Designing a minibinder against a ketosteroid isomerase-related protein

The starting design is a 73-residue, four-helix minibinder with no well-defined position on its target, a ketosteroid isomerase-related protein from Alphaproteobacteria. Every structure here, and every gain, loss or tie, is computed rather than measured.

Target: MTDVDVQDFVSRFAAAWAARDPEAFLALWHPDGVLRSPLYDRPVAGKEVGRLTELVRQTAPDHVWQLLDWTARGDVVVVEWQATRTAGGQRIDWRGVDKFRLRDGRIVEETVYMDTAALRAARGTVWPEPLIRLS

Starting binder: MVEEKYEKFVERMINAKDMNEQQDIFHEMMEELGKELSEEELEKRVFEAVRIAEEHHGDFVNDLLAIYEFRKK

Each candidate is made from, and compared with, the best design so far, which I call the parent.

The first candidate puts methionine in place of Glu69, in the binder's fourth helix, where the uncertain pose leaves the old contacts unknown. I'd call it a winner for predicted binding, and it becomes the parent. The binder now has a defined pose, with Met69 against target Arg51 and Leu55. A flexible nonpolar chain probably suits the leucine and the arginine's hydrocarbon stem better than a carboxylate does.

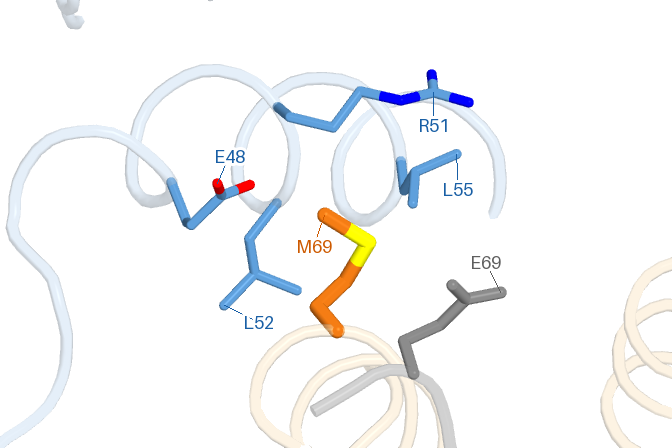
Methionine (orange) in place of Glu69 (gray), with target Glu48, Arg51, Leu52 and Leu55 in blue. In every panel, a dashed line is a polar contact in that particular model; the text goes by what most predictions agree on, which may be fewer bonds.

Next come phenylalanine in place of Gln23, isoleucine in place of Leu65 and methionine in place of Phe70. Gln23 hydrogen-bonds to the target backbone at Leu131 and Arg133, Leu65 touches target Leu55 and Thr59, and Phe70 sits among target Tyr40, Val44, Glu48, Leu52 and Leu134. The predicted outcome is a loss of affinity. The pose becomes uncertain again. Phenylalanine cannot make glutamine's side-chain hydrogen bonds, but any of the three could be responsible.

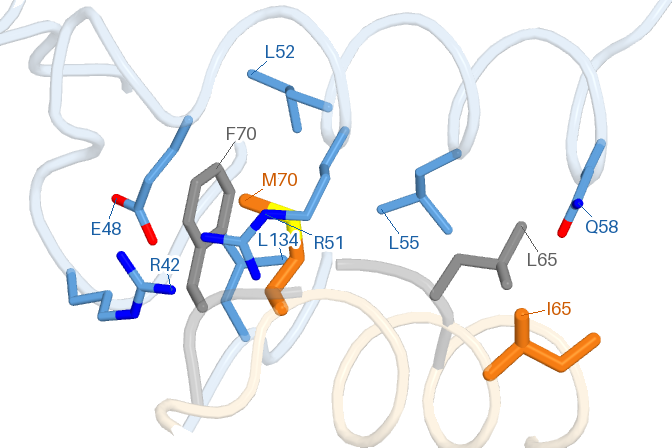
Methionine in place of Phe70 and isoleucine in place of Leu65, near target Leu52, Leu55, Gln58 and Leu134.

Binder Asn20, in the second helix, makes a backbone hydrogen bond to target Arg133. Swap in glycine and the design ends up a weaker predicted binder. No reliable pose remains. Glycine could make the same backbone bond, so I suspect its flexibility loosens the helix.

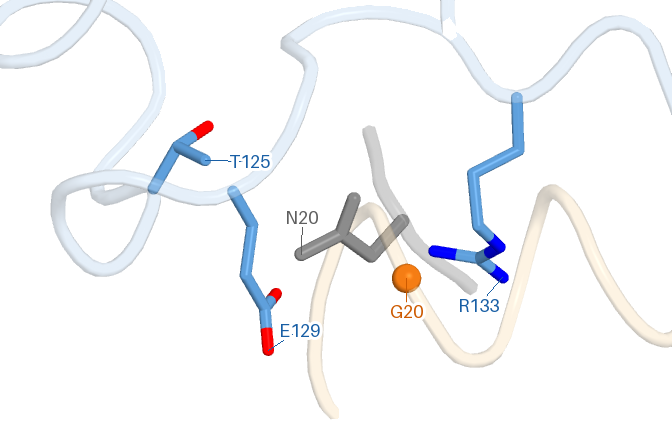
Glycine in place of Asn20, near target Thr125, Glu129 and Arg133.

Then comes glutamate in place of Arg71, which only grazes target Arg42. The model gives severely impaired binding. The binder loses its defined position, which so slight a contact does not explain.

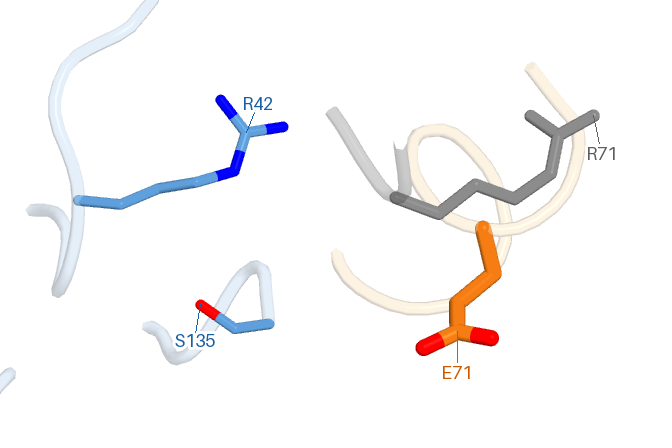
Glutamate in place of Arg71, near target Arg42 and Ser135.

Arginine in place of Asn62 changes a residue that just brushes target Thr59. The prediction classes it as affinity-enhancing, and it is carried forward. Arg62 rests properly against that threonine, probably thanks to its longer reach. Binder Asp63 also gains a salt bridge to target Arg85, although binder Ala66 loses touch with target Ile132.

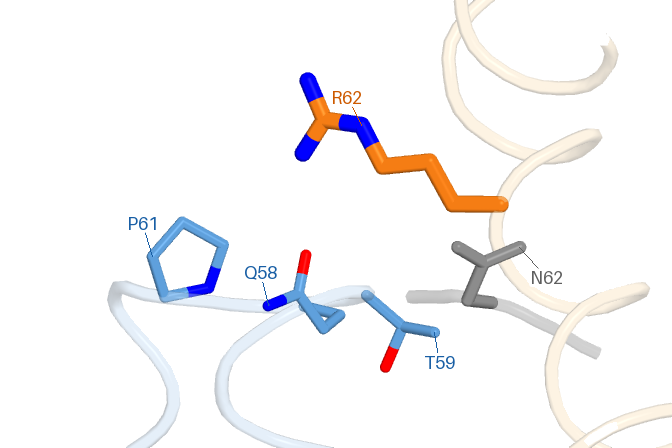
Arginine in place of Asn62, near target Gln58, Thr59 and Pro61.

Now take serine in place of Phe60, whose ring lies against target Ala87, Gly88, Ala122 and Arg123. I'd call this neutral for predicted binding, and the parent stays. Serine only skims target Ala122 and Arg123, so the ring apparently contributes less than its contacts suggest.

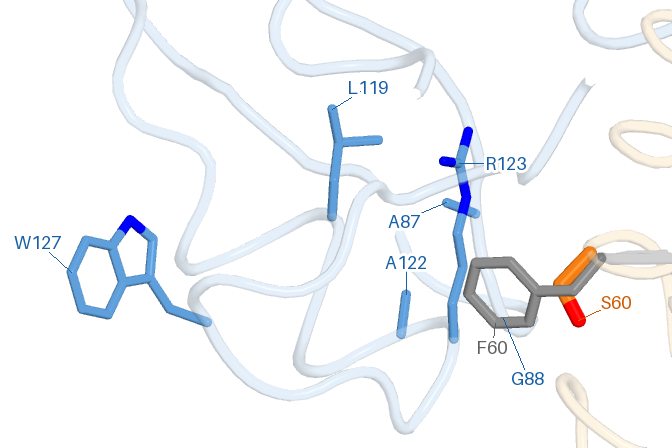
Serine in place of Phe60, near target Ala87, Gly88, Ala122 and Arg123.

Another candidate has arginine in place of Val61 and lysine in place of Leu64. Val61 has no lasting target contact, and Leu64 hardly reaches target Ile132. The predicted outcome is a large loss of affinity. No clear pose survives. These nonpolar residues may support the binder's own fold, or the added positive charges may repel the target's arginines.

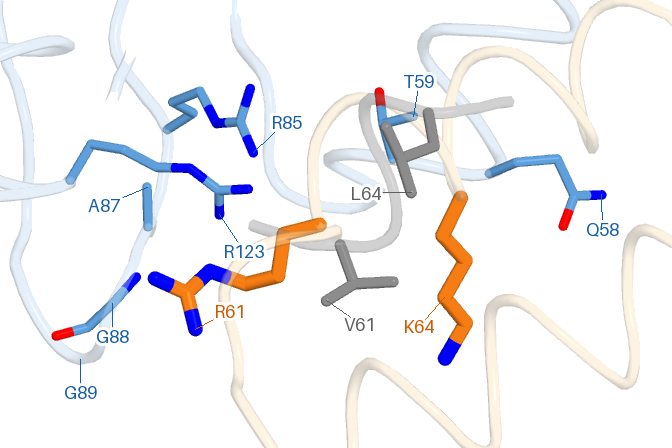
Arginine in place of Val61 and lysine in place of Leu64, overlaid on the parent's pose, near target Thr59, Arg85 and Arg123.

Consider aspartate in place of Phe60 together with leucine in place of Phe70. Phe60 still lies by target Ala87 and Arg123, while Phe70 occupies the largely nonpolar patch around target Tyr40, Val44, Leu52, Leu55 and Leu134. Swap in both and the design ends up a stronger predicted binder, making it the new parent. Asp60 touches target Ala87 and hydrogen-bonds to the backbone of target Gly88, a bond that binder Asp59 gives up. Leu70 keeps the patch, and the backbones of binder Met69 and Arg71 gain hydrogen bonds to target Arg51. The smaller leucine may let the helix settle better, but neither replacement can be credited alone.

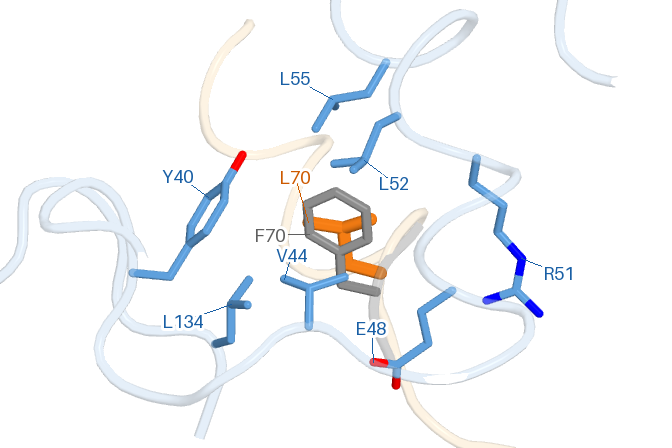
Leucine in place of Phe70, among target Tyr40, Val44, Leu52, Leu55 and Leu134.

Tryptophan in place of Tyr6 alters a first-helix residue with no persistent target contact. The model gives essentially unaltered binding, so tyrosine stays. Tryptophan does not engage the target either, which is the likely reason.

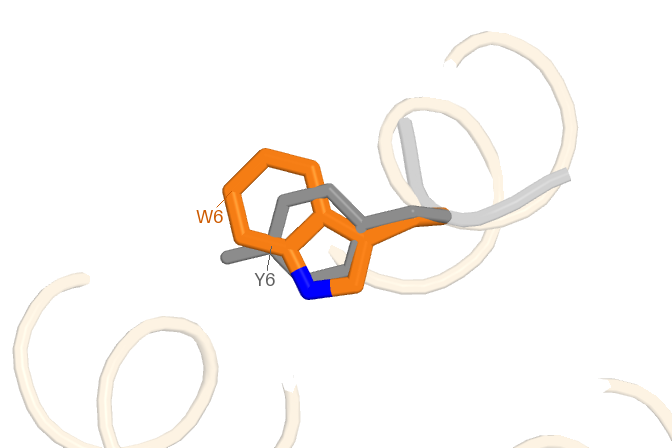
Tryptophan in place of Tyr6, with no target residue close enough to draw.

Next is tyrosine in place of Leu70, in the patch around target Tyr40 and Leu52. The prediction classes it as strongly affinity-reducing. Tyrosine touches the same residues, but the backbone bonds from binder Met69 and Arg71 to target Arg51 disappear. The phenylalanine parent lacks them too, so a ring here may shift the helix, and burying a hydroxyl could add to the cost.

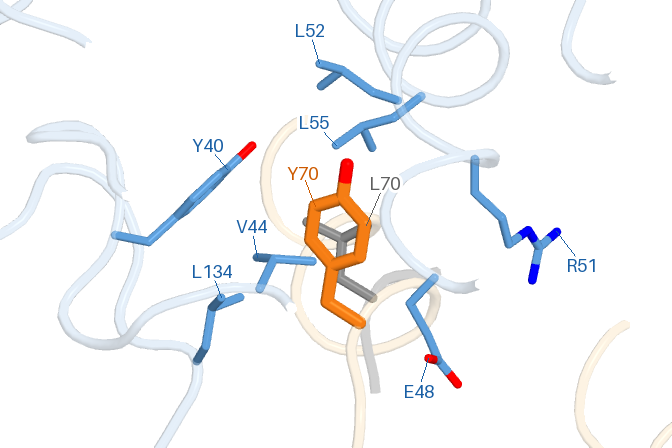
Tyrosine in place of Leu70, among target Tyr40, Val44, Arg51, Leu52 and Leu134.

The following candidate combines asparagine in place of Gln23, tyrosine in place of Phe47 and methionine in place of Ile67. Gln23 bonds to the backbone of target Arg133, Gln23 and Ile67 both touch target Ile132, and Phe47 leans on target Gln58. I'd call the set a loser for predicted binding. Tyr47 adds a hydrogen bond to target Gln58, and Met67 lies along target Arg133 to Ser135. However, neither Asn23 nor binder His27 now bonds to the backbone of target Arg133. Asparagine may be too short, though its effect is not isolated.

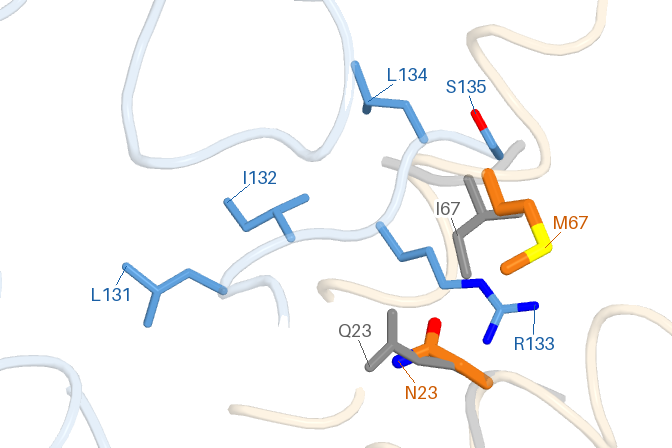
Methionine in place of Ile67 and asparagine in place of Gln23, beside target Leu131 through Ser135.

Leucine in place of Ala66 enlarges a side chain that touches target Leu55. The predicted outcome is a steep loss of affinity. Leu66 gains no new partner, while binder His27, Phe47 and Met69 lose contact with target Leu134, Gln58 and Glu54, respectively. Its branched shape may pry the surfaces apart.

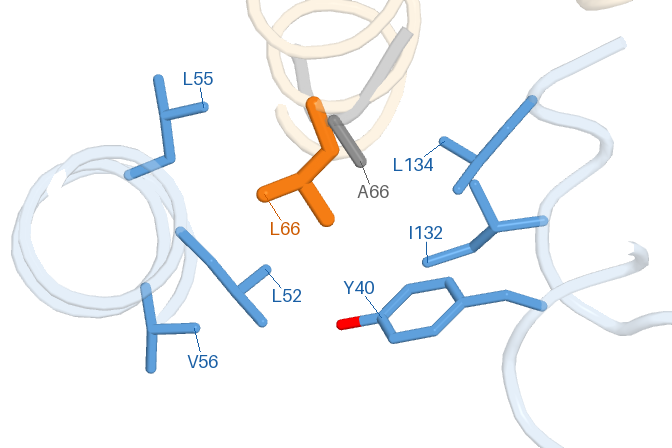
Leucine in place of Ala66, near target Tyr40, Leu55 and Ile132.

Back at binder Leu70, nestled against target Tyr40, Val44 and Leu52, swap in arginine and the design ends up a far weaker predicted binder. It has no dependable pose, probably because this mostly nonpolar patch accommodates a long, charged side chain poorly.

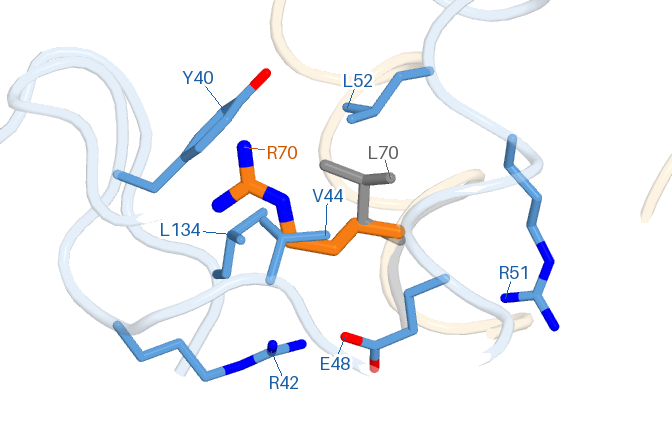
Arginine in place of Leu70, overlaid on the parent's pose, near target Tyr40, Val44, Glu48 and Leu52.

Isoleucine in place of Gln23 and tyrosine in place of Asp60 change residues that bond to the target backbone at Arg133 and Gly88, respectively. The model gives greatly impaired binding. The pose is again undefined. Losing those bonds is a plausible cause, though I cannot divide the blame.

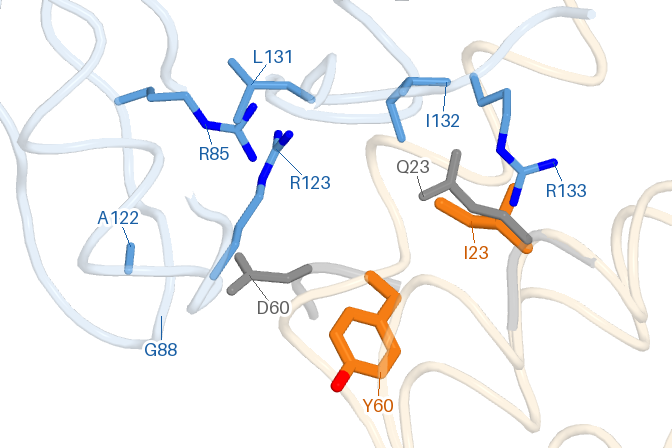
Tyrosine in place of Asp60 and isoleucine in place of Gln23, overlaid on the parent's pose, near target Gly88, Arg123 and Arg133.

Then there is valine in place of Arg62, which rests on target Thr59. The prediction classes it as sharply affinity-reducing. Valine only grazes target Leu55, Val56, Thr59 and Arg85. Binder Phe47 leaves target Gln58, and binder Asp60 trades its bond to target Gly88 for a salt bridge with target Arg85. Like the original asparagine, valine seems too short to make firm contact.

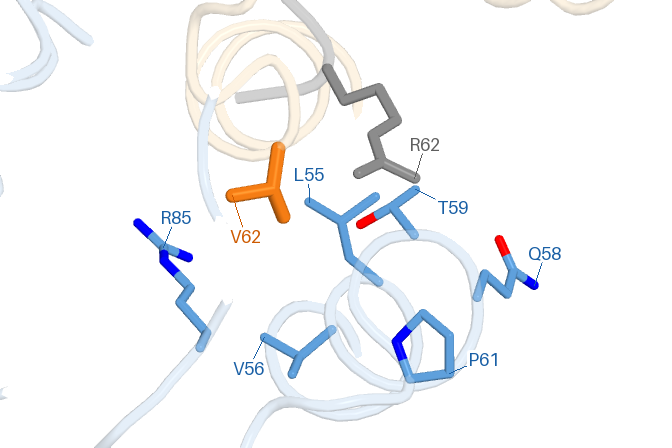
Valine in place of Arg62, near target Leu55, Val56, Thr59 and Arg85.

Now take asparagine in place of Asp18, phenylalanine in place of Met19 and histidine in place of Ala66. Of the old residues, only Ala66 has a consistent contact, with target Leu55. I'd call this set a winner for predicted binding, and it is kept. His66 hydrogen-bonds to target Tyr40 and fits against it and target Leu55, Thr59 and Ile132. Phe19 reaches target Arg123, while Asn18 stays out of the interface. The backbones of binder Lys72 and Lys73 gain bonds to target Arg51, though those of binder Asn20 and Leu70 lose their bonds to target Arg133 and Arg42. A flat, polar ring may fit position 66 in a way leucine cannot, but the gain belongs to the trio.

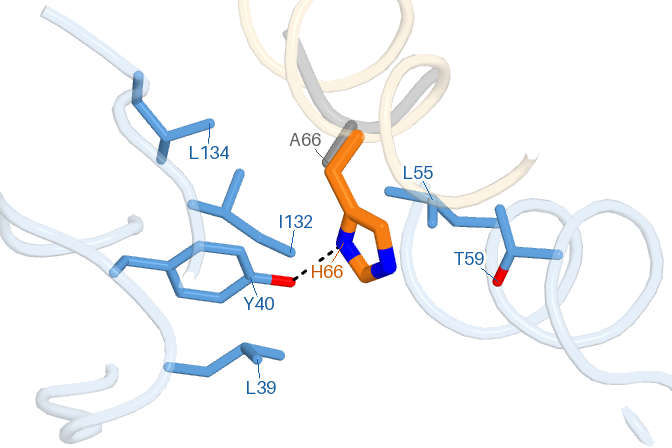
Histidine in place of Ala66, near target Tyr40, Leu55, Thr59 and Ile132.

That candidate is the best overall and is predicted to bind far better than the start. It carries Asn18, Phe19, Asp60, Arg62, His66, Met69 and Leu70.

Final binder: MVEEKYEKFVERMINAKNFNEQQDIFHEMMEELGKELSEEELEKRVFEAVRIAEEHHGDDVRDLLHIYMLRKK

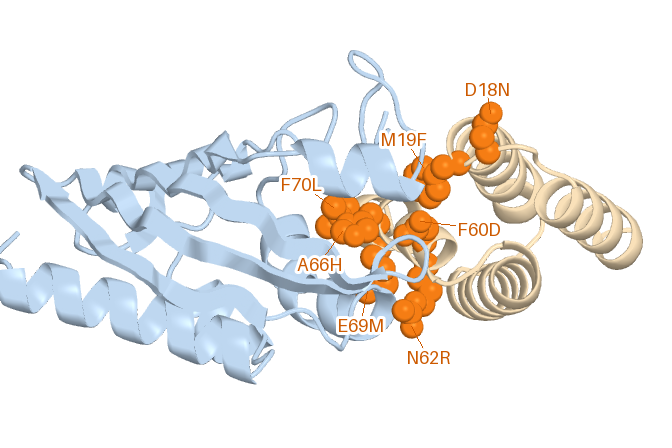
The final complex, with the target pale blue, the binder pale orange and side chains that differ from the start as orange spheres.

The predictions favor an interface carried mainly by the binder's fourth helix. They prefer flexible, nonpolar methionine at 69 against target Leu55, medium-sized leucine at 70 among target Tyr40, Val44 and Leu134, and long arginine at 62 on target Thr59. Histidine at 66, aspartate at 60 and phenylalanine at 19 are favored too, though only as parts of combinations.

Around that center, the favored design uses polar contacts. Binder Gln23 and His27 bond to the backbone of target Arg133, binder Asp24 pairs with its side chain, and binder Asp63 forms salt bridges with target Arg85 and Arg123. Binder Asp59 and Asp60 bond to the backbone of target Gly88, and the binder's C-terminal backbone engages target Arg51.

In the binder, the predictions argue against tyrosine or arginine at 70, leucine at 66, valine at 62, glutamate at 71 and glycine at 20. They also disfavor positive charges at 61 and 64 together, and every tested combination that replaces Gln23.